Engineer: The target is a DUF6894 domain-containing protein from Aureimonas.

Target sequence: MRYFLHLIQTYETVRDPEGSVHPNLADARGEAVDAARQMMSGAVRGGWDISDWAIEIADEHGVILDRLPFSSTLRPAERAASSPSPDADREVAAETNR

Starting binder: SETEEERDRRWSIMFATALIKPYEALERRLKALRAKGGGLSPEERALKEKILSSKEIIRYTEGMPEMKDAVEEAKKIVAAARAQ

A model of the two together, with the target as the first chain:
Amino acid sequence: MRYFLHLIQTYETVRDPEGSVHPNLADARGEAVDAARQMMSGAVRGGWDISDWAIEIADEHGVILDRLPFSSTLRPAERAASSPSPDADREVAAETNR
Amino acid sequence: SETEEERDRRWSIMFATALIKPYEALERRLKALRAKGGGLSPEERALKEKILSSKEIIRYTEGMPEMKDAVEEAKKIVAAARAQ
């Protein structure tokens, strides 16, 4: 099936003129993830944060099947080493260091 | 069907287009206002002044050392793609 991966900026859209063939939406999303990470890697070298861009995945009829925010392709660093909040609500009394 | 080289080229063109498209749109609008000549409405005159100020945005982008080369390369990529 042919998917169109449109690049969405804050005020502009760059349409995918050719599309790409994938067996399913999950594989098309894989291309979008790779492209988003590649673009962010290049922009970071220039000091730009484009993590608020997105890719919209559409079918041949223009039906929007998915939207992939660039930020969704990044793993937060604190996910690997989070600490408990000292100001958490009433459940905090039982909270551990996790 | 799409080779890795074809995919890389497609995304390179799309990314280059995204880098310069806002500025190209502003330049096109400025050209149209200049071609109209005198007799600009207050709204058209305000728009012209806003567009002239937006060249400063382009200068800020080109003045960032890490991005200046990327924008210049993007202009070449888009121009080459449009010549096809």

Analyst: The structures and effects discussed here are computed by a structural model, so they are plausible but unverified by experiment.

Engineer: What does M64L do to the binder?

Analyst: Predicted binding is unchanged. Neither methionine nor leucine keeps a steady contact with the target from this binder loop, so the working design remains the starting sequence.

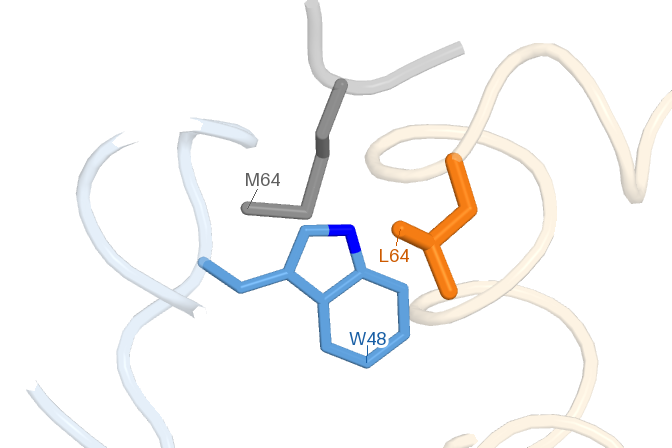
M64L near target Trp48, old binder overlaid on the new pose, with the old side chain gray, the new one orange and target residues blue. Dashes in these pictures mark polar contacts in a single prediction; some don't hold up in repeat predictions, and the text doesn't count them.

Engineer: And A18M, in the binder's first helix?

Analyst: It is expected to reduce affinity greatly. Ala18 lies against target Gln9 and Trp53, and its backbone hydrogen-bonds to Gln9. The mutant has no reliable pose, probably because methionine is too long for such a close approach.

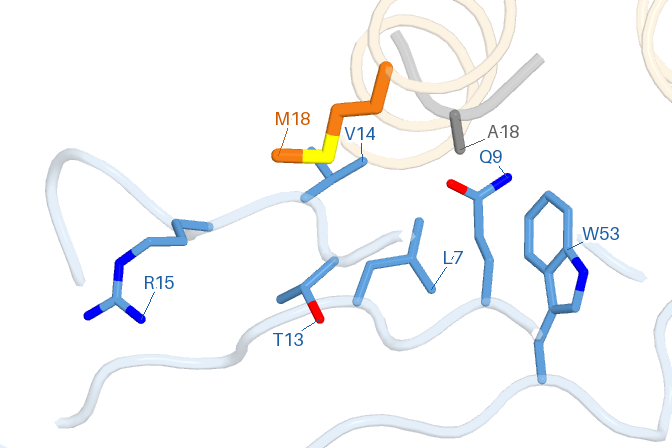
A18M overlaid on the earlier pose, with target Gln9, Val14 and Trp53.

Engineer: How does F15W fare?

Analyst: It comes out behind in the prediction. Binder Phe15 rests on target Met39 and Trp53, a hydrophobic surface suited to a phenyl ring. With tryptophan the pose becomes uncertain, suggesting that the larger ring fits poorly.

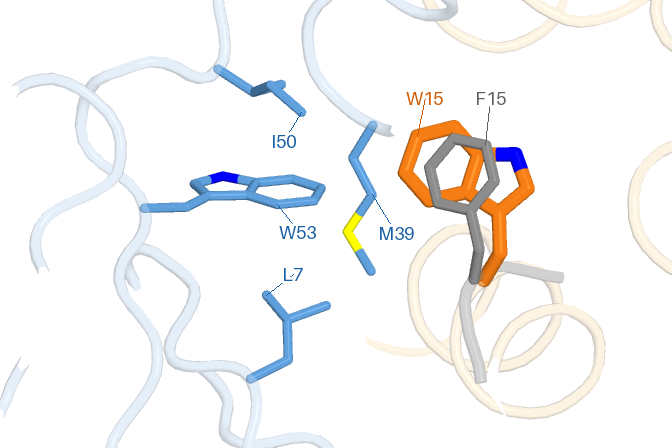
F15W with target Met39, Ile50 and Trp53.

Engineer: What about R10G?

Analyst: That replacement is predicted to destabilize the complex severely. Binder Arg10 forms salt bridges with target Asp16 and Glu31, and the mutant cannot be placed with confidence. Glycine removes the positive charge and may also loosen the helix, so either could contribute.

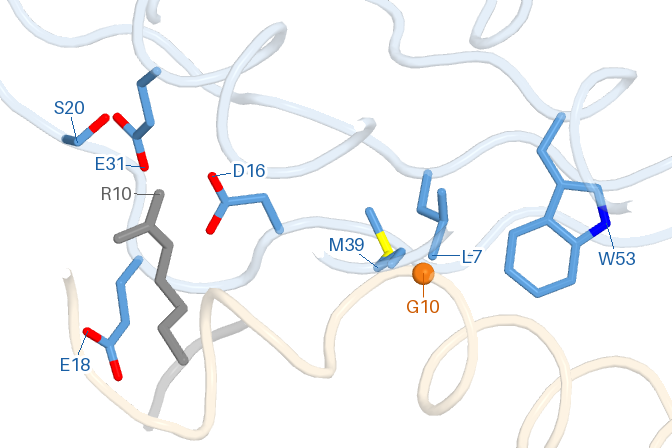
R10G overlaid on the earlier pose, with target Asp16 and Glu31.

Engineer: What happens with P22S?

Analyst: Predicted binding stays about the same. Pro22, in the binder's first helix, only grazes target Glu12, whereas serine hydrogen-bonds to target Gln9. Binder Leu19 also reaches target Trp53, and binder Arg29 meets target Tyr11. These additions bring no clear benefit, so proline stays.

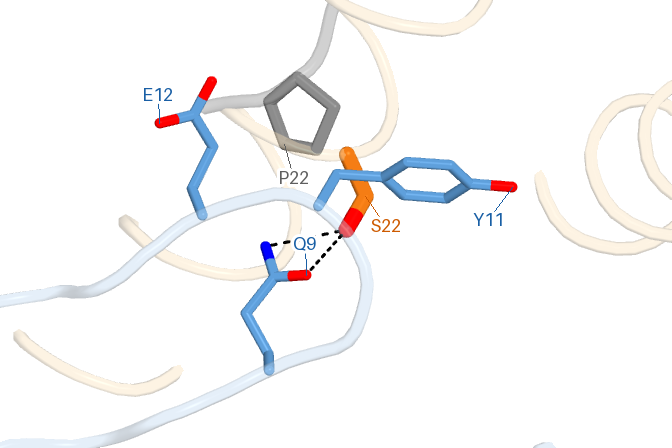
P22S with target Gln9, Tyr11 and Glu12.

Engineer: And W11T?

Analyst: Predicted binding is reduced. Binder Trp11 packs against target Leu5, Ala35, Met39 and Ile55 while hydrogen-bonding to Glu31. Threonine is probably too small to fill that hydrophobic site, and the mutant finds no dependable pose.

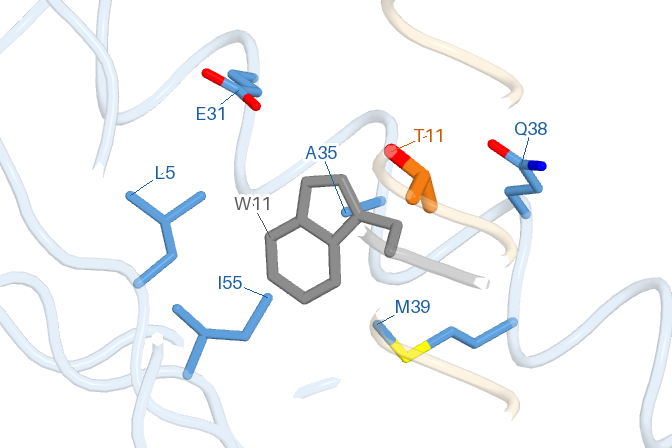
W11T with target Leu5, Glu31, Ala35, Met39 and Ile55.

Engineer: What does P22E give?

Analyst: It is expected to enhance affinity greatly, and it becomes the working design. Where proline hardly reached the target, glutamate lies against target Gln9. Further along the binder helix, Ala25 now meets target Glu12, while Leu26 and Arg29 meet target Tyr11. Removing proline may help this stretch settle, but serine brought no gain, so the longer side chain probably matters too.

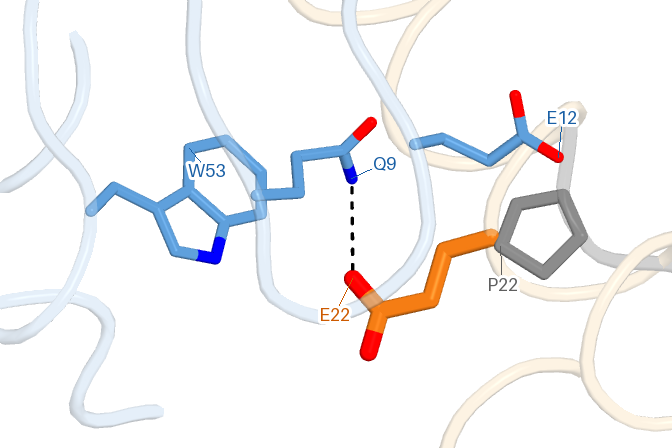
P22E with target Gln9, Glu12 and Trp53.

Engineer: On that background, how does W11I do?

Analyst: The mutant falls behind in the prediction. Isoleucine touches target Ala35, Gln38 and Met39, but gives up tryptophan's reach to Leu5 and Ile55 and its hydrogen bond to Glu31. Binder Met14 shifts from target Val14 toward Leu7 and Met39, and binder Phe15 gains target Ala43. Hydrophobic character alone apparently cannot replace the large ring.

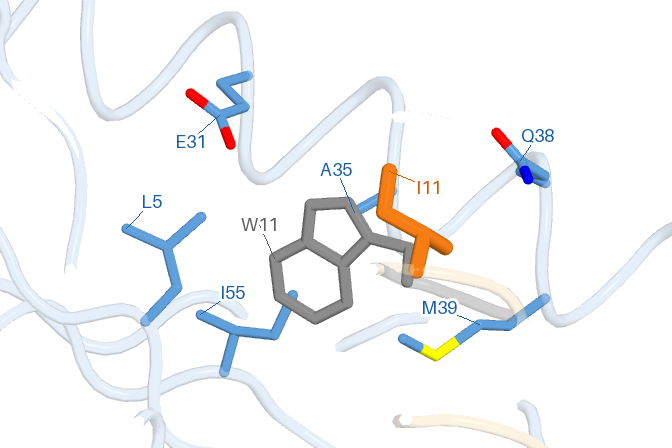
W11I with target Leu5, Glu31, Ala35, Gln38, Met39 and Ile55.

Engineer: And S54G, in the binder's second helix?

Analyst: There is no appreciable change in predicted binding. Both residues merely brush target Trp48. Binder Phe15 trades target Trp53 for Gly42 and Ala43, and binder Arg10 picks up a salt bridge to target Asp16 that the working design lacks. With no net gain, serine stays.

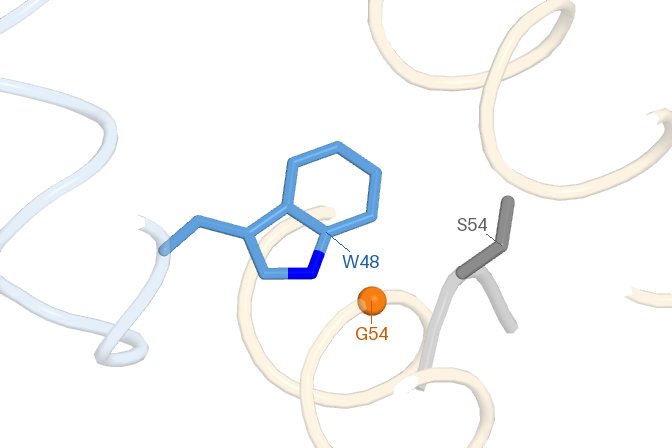
S54G with target Trp48.

Engineer: What about M64Y?

Analyst: It comes out level in the prediction. In the working design, binder Met64 skims target Arg45, and tyrosine packs against it more fully. Aromatic rings often pair well with arginine, but this loop contact seems to add little, and methionine is kept.

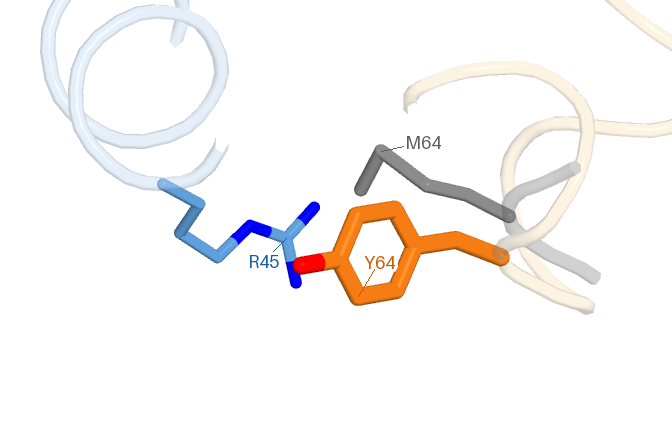
M64Y with target Arg45.

Engineer: How does M14E turn out?

Analyst: A large drop in affinity is expected. Met14, in the binder's first helix, lies across target Val14 and Asp16, and the mutant has no trustworthy pose. Glutamate probably pays for putting a charge against valine and for approaching another acidic side chain.

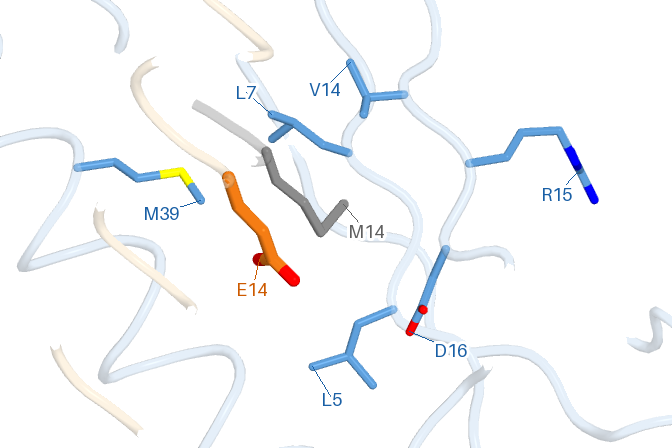
M14E with target Leu7, Val14 and Asp16.

Engineer: And R29L?

Analyst: Predicted binding is sharply reduced. Leucine still contacts target Tyr11, as arginine did, but binder Lys21 loses its salt bridge to target Glu12 and binder Tyr60 leaves target Arg45. Arginine's length and charge may suit the tyrosine ring better, though the contacts do not fully explain so large a loss.

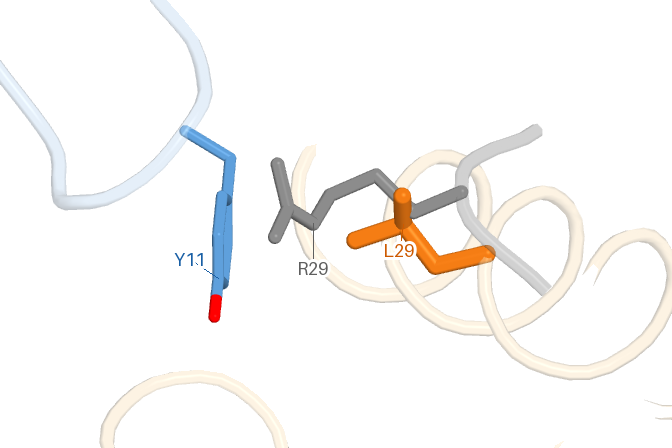
R29L with target Tyr11.

Engineer: What does A25I do?

Analyst: It is predicted to destabilize the complex. Like alanine, isoleucine sits against target Glu12, but binder Arg28 loses its salt bridge to that residue. Binder Met14 also leaves target Val14, and binder Ala18 stops packing against target Gln9. The added hydrophobic bulk may nudge the helix out of position.

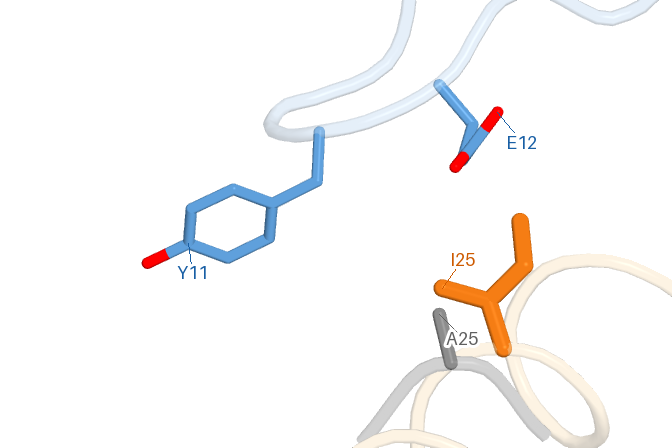
A25I with target Tyr11 and Glu12.

Engineer: What about E22F?

Analyst: That mutant comes out far behind in the prediction. Phenylalanine gives up glutamate's contact with target Gln9 and settles against Thr10, Tyr11 and Trp48. Target Glu12 loses both its salt bridge with binder Lys21 and its contact with binder Ala25. The rigid ring seems to find new partners at the expense of the existing fit.

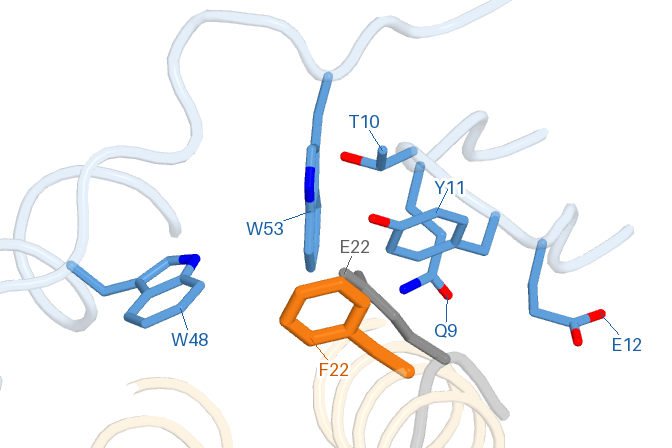
E22F with target Gln9, Thr10, Tyr11, Glu12 and Trp48.

Engineer: And W11N?

Analyst: It is expected to reduce affinity. Asparagine touches target Ala35 and Gln38 and hydrogen-bonds to the latter, as do binder Ser12 and the backbone of binder Asp8. Binder Met14 also gains target Leu7. These contacts apparently cannot make up for losing tryptophan's packing against target Leu5, Met39 and Ile55 and its bond to Glu31.

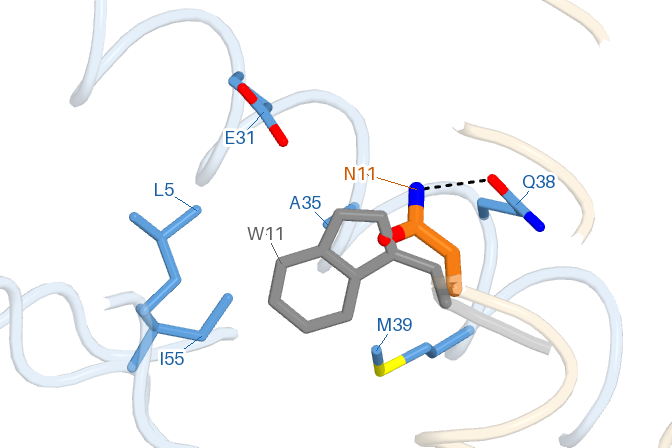
W11N with target Leu5, Glu31, Ala35, Gln38, Met39 and Ile55.

Engineer: How does A25T compare?

Analyst: Predicted binding is essentially unchanged, so alanine stays. Threonine keeps the contact with target Glu12, adds a hydrogen bond to it and reaches Tyr11. Binder Leu19 and Glu56 also gain target Trp53 and Trp48, respectively. Threonine is branched like isoleucine, so its smaller size or its hydroxyl may be why it is tolerated.

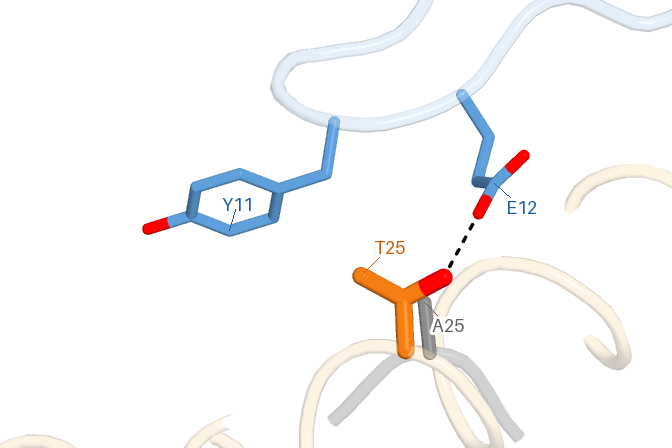
A25T with target Tyr11 and Glu12.

Engineer: What happens with M14D?

Analyst: The replacement is predicted to destabilize the complex greatly. Methionine's packing against target Val14 and Asp16 gives way to an unreliable pose. As with glutamate, a negative charge probably suits neither neighbor, and aspartate is also less favorable in a helix.

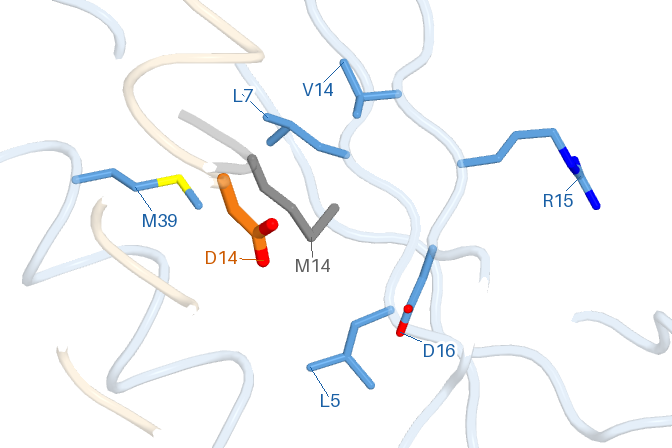
M14D with target Leu7, Val14 and Asp16.

Engineer: And E22M?

Analyst: Predicted binding is improved, and this mutant becomes the working design. Methionine keeps glutamate's contact with target Gln9 and adds Tyr11 and Trp53. Its flexible, nonpolar chain plausibly fits against those rings in a way that rigid phenylalanine cannot. Binder Ala18 stops packing against target Gln9, and the salt bridge from binder Lys21 to target Glu12 goes, so that bridge appears dispensable.

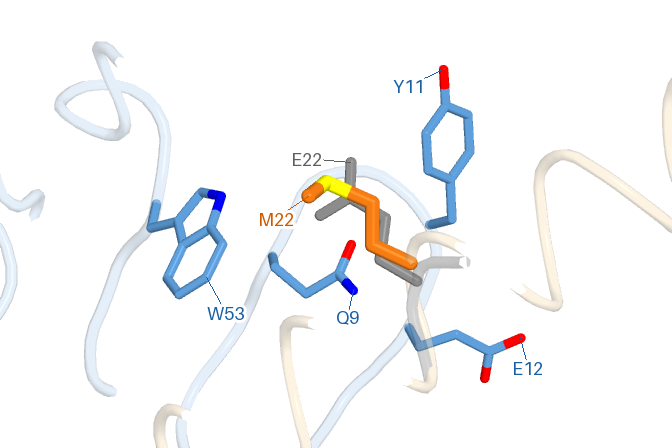
E22M with target Gln9, Tyr11, Glu12 and Trp53.

Engineer: What does I57G do?

Analyst: It makes little difference to predicted binding, and isoleucine is retained. Ile57, in the binder's second helix, rests on target Trp48, which glycine scarcely reaches. Binder Met22 also loses target Trp53. The contacts do not explain why this costs so little, though the Trp48 contact may be peripheral.

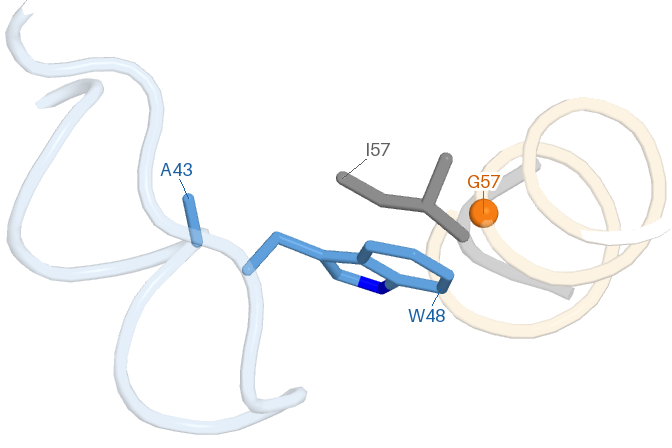
I57G with target Ala43 and Trp48.

Engineer: Which design is best overall?

Analyst: The one with methionine at binder position 22, reached through P22E and then E22M. That is its only difference from the start, yet it comes out far ahead in the prediction, with a confidently modelled interface.

Final binder: SETEEERDRRWSIMFATALIKMYEALERRLKALRAKGGGLSPEERALKEKILSSKEIIRYTEGMPEMKDAVEEAKKIVAAARAQ

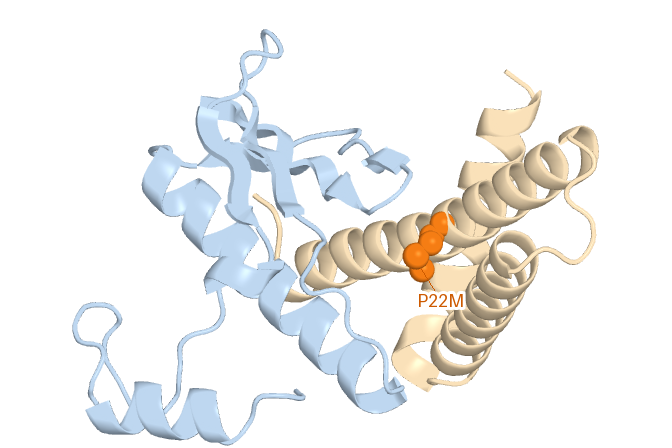
The whole final complex, with the target pale blue, the binder pale orange and the side chain that differs from the start as orange spheres.

Engineer: What does this target want from a binder?

Analyst: The predictions favor an interface carried mainly by the binder's first helix. Its hydrophobic center has Trp11 against target Leu5, Ala35, Met39 and Ile55, with a hydrogen bond to Glu31. Beside it, binder Met14 covers target Leu7, Val14 and Asp16, and binder Phe15 meets target Met39, Ile50 and Trp53.

Binder position 22 does best with a long, flexible, nonpolar side chain reaching target Gln9, Tyr11 and Trp53. Small residues are favored at the close approaches, with alanine at binder position 18 and alanine or threonine at 25. Arginine is favored at binder position 10, by target Glu31, and at 29, against target Tyr11. Binder positions 54, 57 and 64 tolerate the replacements tried, without gain.

In the binder, the predictions argue against shrinking Trp11, enlarging Phe15, making position 14 acidic, crowding 18 or 25, placing phenylalanine at 22, or giving up Arg10 or Arg29.